# Fitting a nanobody to an ArsR family regulator

A glycine, the residue with no side chain, sits in a loop just past a helix, on a surface rich in acidic residues. That surface belongs to our target, an ArsR family transcriptional regulator from Halobacteria. Every structure and binding outcome here is computed, not measured.

Target sequence: MATDLRLLTAMGNDTRYELLRRIANAGDGVCVCDLEAAVGVSQSAVSQALSRLYSAGLVTRRKEGSWRYYEPTETAAALLETLDDLRGSRA

Starting nanobody: DVQLVESGGGLVQPGGSLRLSCAASGRISRYYYRGWFRQAPGKAREFVVAINSRGITYDAVSLEGRFTISRDNAKNTVYLQINSLRPEDTAVYYCASGFAGGRYRVQREENVKYWGQGTLVTVSS

Backbone model:
């Protein structure tokens, strides 16, 4: 079970956060190839970032044919929705 | 707490059409789908169709495109248009919502968080 700090630390990086947002906004799993094309970093950097998100419980993965797909967890969706709501509010 | 309320069920003749509505009483997460399941007499409840907040739809292949989902975000309502009705479409139709994650989770009723009470559609000549 991930702690708050593990979740926030996993999200607290530009590459990992962009990947998480792309995965969460896709609506139907995102293959690793599309993620690699979307960000301007190496394949190994994407793989490490996805592993960190997976280990923190922010994404799941599945294999479909030859391709690996990533999907958000409900925890990730709740966190991202909270961040969206905070941006829409003014204190 | 969100409540889903279906309306529009009834008796129709084969070949006819019906439009079902599902209004929600509260905010549903943008990461949740809205969809429809149905349960024919003596059968398990089965997935019909769903739509996510981005407008992507997921259909049960066996229904041959006769079922169309749409949404009206201003009214917090989804609609199910059923065309070319057949006697085997007779069922209780349930509105549903739950965390999507991906297309395969959408089709599984154990992932539904909010269910409507159901509305009966009877196709009979």
């Amino acid at each position: 079970m991930a702690t708050d700090l593990r979740l926030l630390t996993a999200m607290g990086n530009d590459t990992r956060y962009e990947l998480l947002r792309r995965i969460a906004n896709a609506g139907d799993g995102v293959c690793v190839c599309d993620l690699e094309a979307a960000v301007g970093v190496s394949q190994s950097a994407v793989s490490q970032a996805l592993s960190r998100l997976y280990s923190a419980g922010l994404v799941t993965r599945r294999k479909e044919g030859s391709w690996r797909y990533y999907e958000p967890t409900e925890t990730a969706a709740a966190l991202l929705e909270t961040l969206d709501d905070l941006r829409g509010s003014r204190a | 707490d969100v409540q889903l309320v279906e309306s529009g069920g009834g008796l129709v003749q084969p070949g006819g059409s019906l439009r079902l509505s599902c209004a929600a009483s509260g905010r549903i997460s943008r990461y949740y789908y809205r969809g429809w399941f149905r349960q024919a007499p003596g059968k398990a409840r089965e997935f019909v169709v769903a739509i996510n907040s981005r407008g992507i739809t997921y259909d049960a292949v066996s229904l041959e495109g006769r079922f169309t989902i749409s949404r009206d975000n201003a009214k917090n309502t989804v609609y199910l248009q059923i065309n070319s009705l057949r006697p085997e479409d007779t069922a209780v139709y349930y509105c549903a919502s739950g965390f999507a994650g991906g297309r395969y989770r959408v089709q599984r009723e154990e992932n539904v968080k909010y269910w409507g009470q159901g509305t009966l559609v009877t196709v009979s000549s």

Numbering is sequential along each chain, and all edits are to the binder. Initially, its CDR1 loop faces target Glu81, Asp84 and Asp85, CDR2 approaches the glycine, target Gly27, and CDR3 covers target Pro72 to Glu74.

## Phe99 to Leu

Does this CDR3 position need a ring? Leucine scores above the start and becomes the current lead. It keeps contact with target Pro72, Thr73 and Glu74 but leaves Ala77. Elsewhere, some hydrogen bonds vanish while binder Tyr31 gains one to target Arg21, so the smaller residue may let the interface resettle.

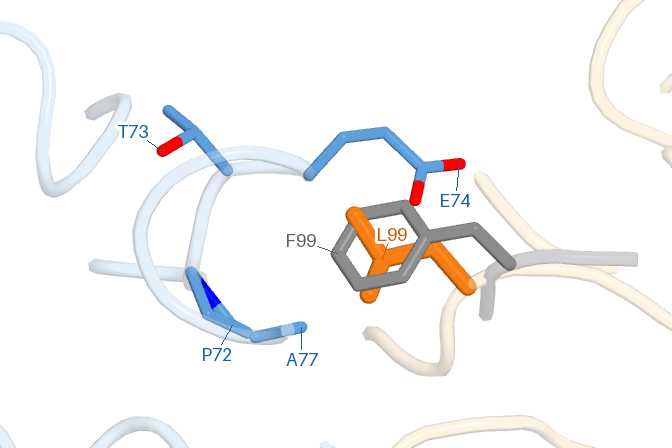
Phe99 (gray) to Leu (orange), with target Pro72, Thr73, Glu74 and Ala77 in blue. Dashes in these pictures mark polar contacts in a single prediction; the text goes by what most predictions agree on, which may be fewer bonds.

## Ser29 to Leu

What about leucine in CDR1? The predicted loss is large. Serine hydrogen-bonds to target Glu81, whereas leucine only rests against Glu81 and Ala78, probably a poor exchange for the carboxylate.

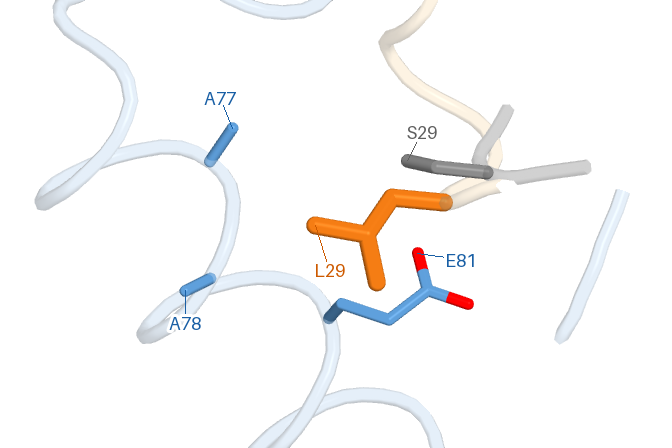
Ser29 to Leu beside target Ala78 and Glu81.

## Gly101 to Ser

Is there room for serine here? It scores below the current lead. Both residues merely graze target Gly27 to Gly29 and Glu71, but binder Gly102 and Arg105 lose hydrogen bonds to target Glu71 and Pro72, respectively, suggesting that CDR3 shifts.

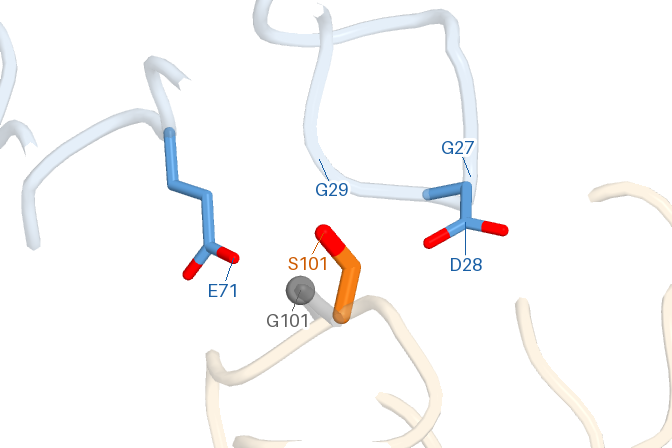
Gly101 to Ser near target Gly27 and Glu71.

## Arg27 to Lys

Does the kind of positive charge matter? The prediction is essentially unchanged. Lysine keeps arginine's salt bridges to target Glu81 and Asp85, and the current lead retains arginine.

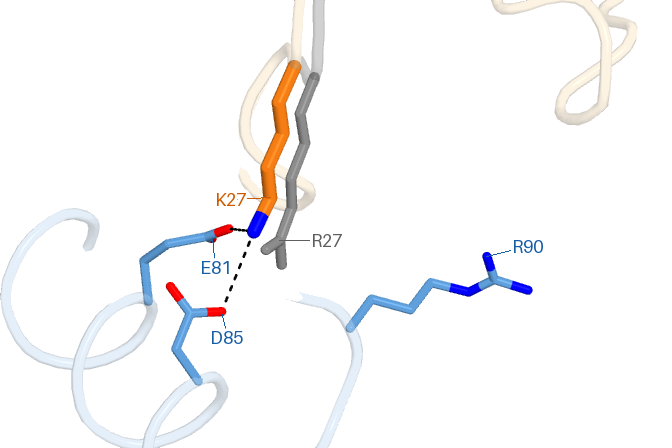
Arg27 to Lys facing target Glu81 and Asp85.

## Ala100 to Gly

What is one methyl group worth? Removing it brings a predicted loss. Alanine's contact with target Gly27 goes, as does the hydrogen bond from binder Gly102's backbone to target Glu71. Glycine may loosen the loop.

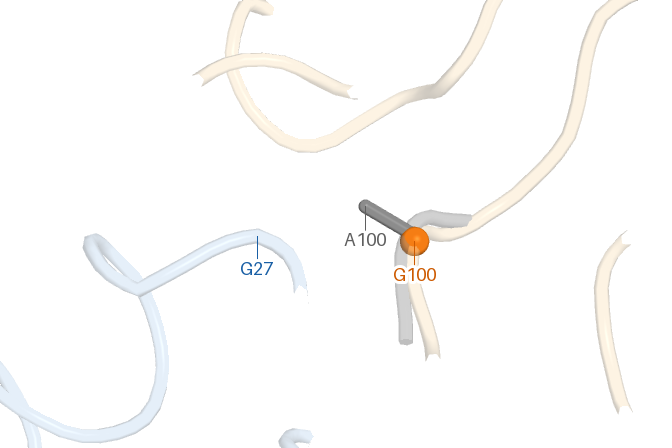
Ala100 to Gly beside target Gly27.

## Tyr31 to Leu

Can leucine stand in for tyrosine? It scores far below the current lead. Tyrosine lies against target Ala24, Ala77, Leu80 and Glu81 and hydrogen-bonds to Arg21 and Asp84. Leucine lacks the ring and hydroxyl, but the variant cannot be placed reliably, so its contacts are unknown.

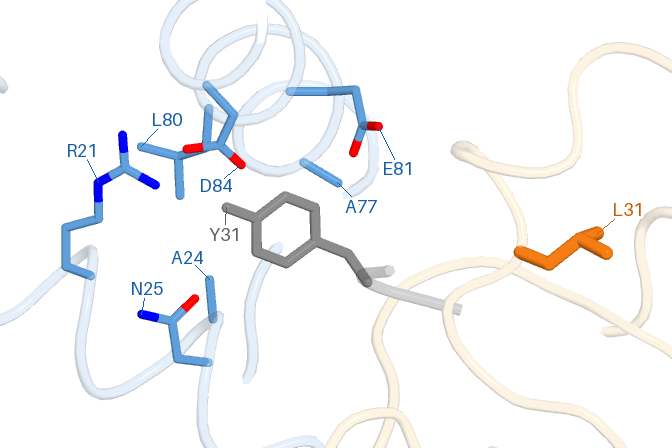
Tyr31 to Leu, overlaid on the earlier pose, among target Arg21, Leu80 and Asp84.

## Arg54 to Pro

How does proline fare in CDR2? It gives a predicted gain and joins Leu99 in the current lead. Contact moves from target Ala26 to Gly27, which explains little alone. Proline may help by restricting the binder's backbone.

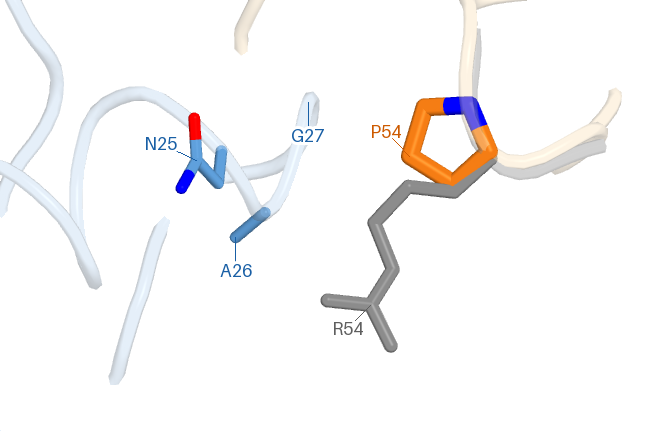
Arg54 to Pro beside target Ala26 and Gly27.

## Tyr32 to Asp

Would an acid suit this spot? Aspartate scores below the current lead. Tyrosine touches and hydrogen-bonds to target Glu74, while aspartate finds no lasting partner, plausibly because it is shorter and shares the glutamate's charge.

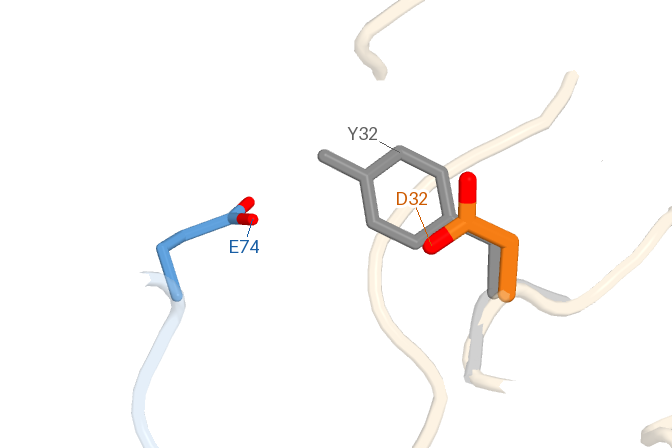
Tyr32 to Asp near target Glu74.

## Ala100 to Gly, with Pro54

Does glycine behave differently with binder Pro54 present? It is again a predicted loss. Glycine only brushes target Gly27, where alanine sat snugly, and binder Gly102 and Arg105 both lose hydrogen bonds.

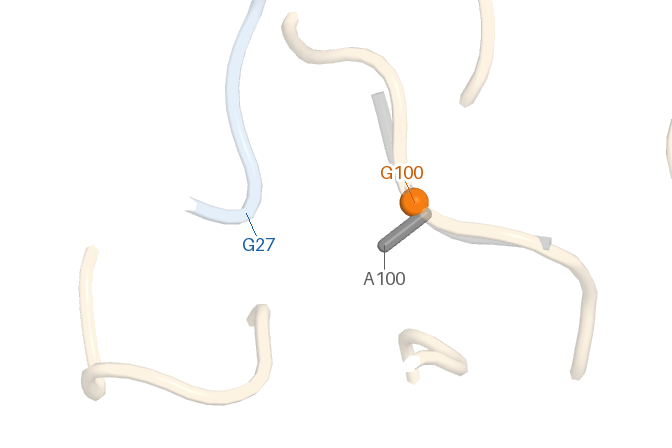
Ala100 to Gly next to target Gly27.

## Arg105 to Leu

Is nonpolar contact enough here? Leucine scores below the current lead. It still touches target Glu71 but cannot reproduce arginine's salt bridge to it, or the hydrogen bonds to target Thr60 and the Pro72 backbone.

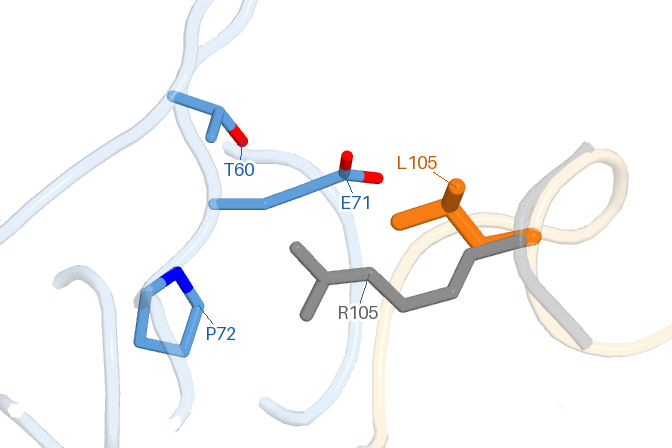
Arg105 to Leu with target Thr60, Glu71 and Pro72.

## Asn52 to Phe

What does another ring do in CDR2? The result is about level, so asparagine stays. Phenylalanine gives up a hydrogen bond to target Gly27's backbone and spreads across target Asn25 to Gly27. Binder Tyr58 now bonds to that backbone, so the changes may cancel.

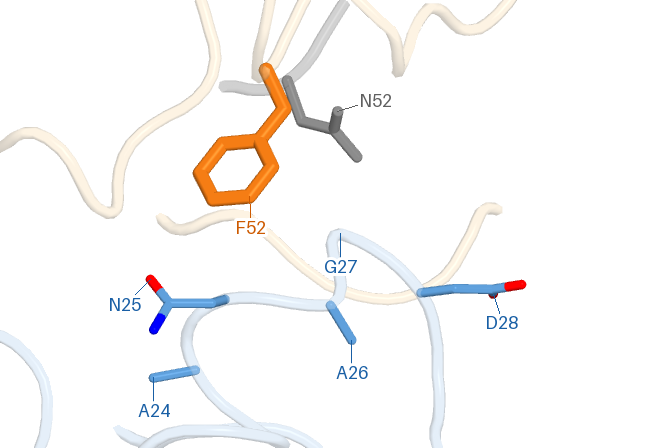
Asn52 to Phe along target Asn25, Ala26 and Gly27.

## Gly102 to Thr

Can this glycine take a side chain? Threonine roughly ties with the current lead and is not kept. The backbone hydrogen bond to target Glu71 survives, and an added side-chain bond brings no evident benefit.

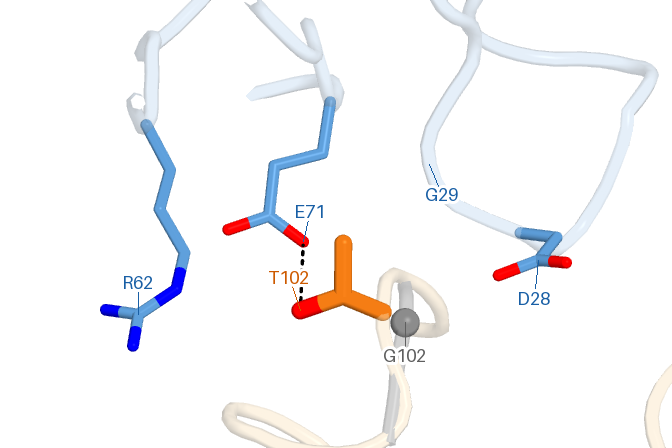
Gly102 to Thr near target Asp28 and Glu71.

## Ser29 to Thr

How does threonine compare with serine? The two score about alike, and serine stays. Unlike leucine, threonine preserves the hydrogen bond to target Glu81, suggesting that a small hydroxyl-bearing residue is what counts.

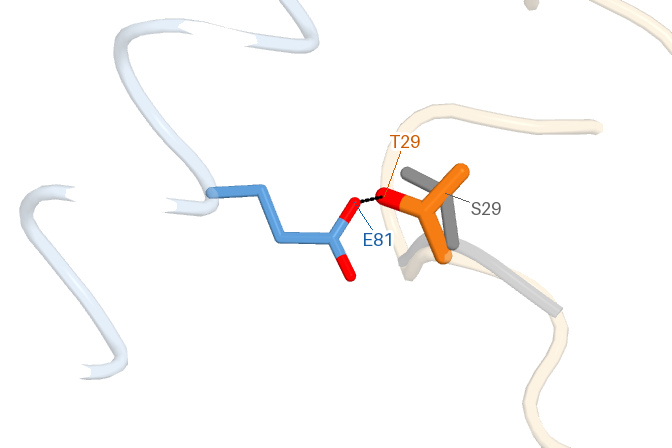
Ser29 to Thr facing target Glu81.

## Tyr31 to Leu, with Pro54

Can the proline-bearing design spare this tyrosine? The edit again produces a large predicted loss. No trustworthy placement emerges, consistent with tyrosine anchoring the binder between the target helices that carry Arg21 and Asp84.

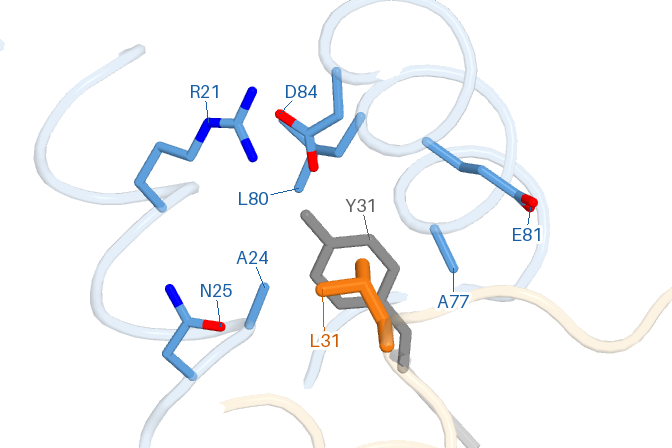
Tyr31 to Leu among target Arg21, Ala24, Leu80 and Asp84.

## Ala100 to Phe

What if this alanine grows? Phenylalanine scores far below the current lead. It reaches target Asp28 as well as Gly27, but binder Leu99, Gly102 and Arg105 all lose contacts, as though the bulk displaces CDR3.

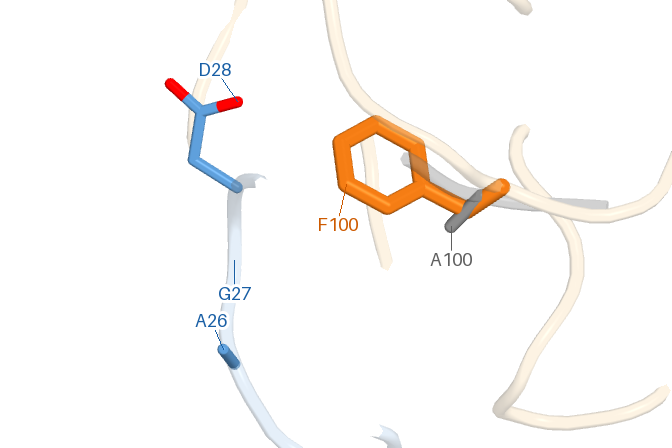
Ala100 to Phe beside target Gly27 and Asp28.

## Gly101 to Phe

And a ring one position along? A large predicted loss follows. In the current lead, glycine hydrogen-bonds backbone to backbone with target Gly27. Phenylalanine trades that for broad contact, including target Ala24 and Pro72, while binder Gly102 loses its bond to target Glu71. As with serine, the loop seems disturbed.

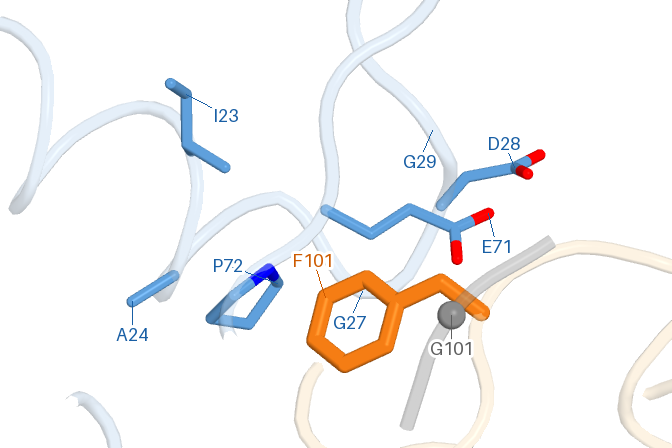
Gly101 to Phe among target Ala24, Gly27, Glu71 and Pro72.

## Leu99 to Arg

Would a positive charge suit this position? Arginine scores far below the current lead. Leucine nestles against target Pro72, Thr73 and Glu74, whereas the variant has no dependable modelled position. Despite the glutamate, this patch appears to prefer a nonpolar partner.

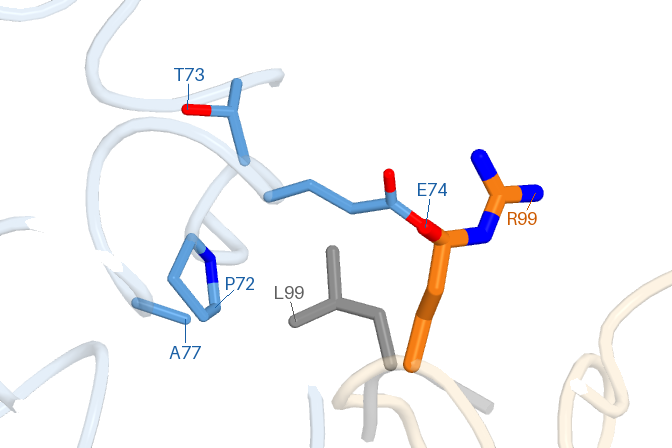
Leu99 to Arg near target Pro72, Thr73 and Glu74.

## What this target wants

The best design combines Phe99 to Leu with Arg54 to Pro. It scores far above the start, and its interface is predicted with confidence.

Final sequence: DVQLVESGGGLVQPGGSLRLSCAASGRISRYYYRGWFRQAPGKAREFVVAINSPGITYDAVSLEGRFTISRDNAKNTVYLQINSLRPEDTAVYYCASGLAGGRYRVQREENVKYWGQGTLVTVSS

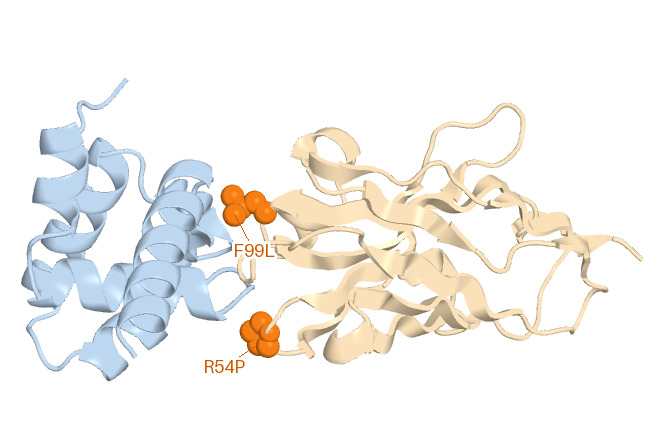
The final complex, with the target pale blue, the binder pale orange, and binder Leu99 and Pro54 as orange spheres.

In CDR1, the predictions favor tyrosine at 31, combining packing and hydrogen bonds across the target helices, and another at 32 for target Glu74. Serine or threonine at 29 suits target Glu81, and either arginine or lysine at 27 pairs with target Glu81 and Asp85. In CDR2, proline is preferred to arginine at 54, while 52 accepts asparagine or phenylalanine.

In CDR3, they favor leucine at 99, alanine at 100, glycine at 101 and arginine at 105. Position 102 can be glycine or threonine, both of which keep the backbone bond to target Glu71 that many lower-scoring variants lose.

The predictions argue against bulk at binder positions 100 and 101, glycine at 100, arginine at 99, aspartate at 32, and leucine in place of the hydrogen-bonding side chains at 29, 31 and 105.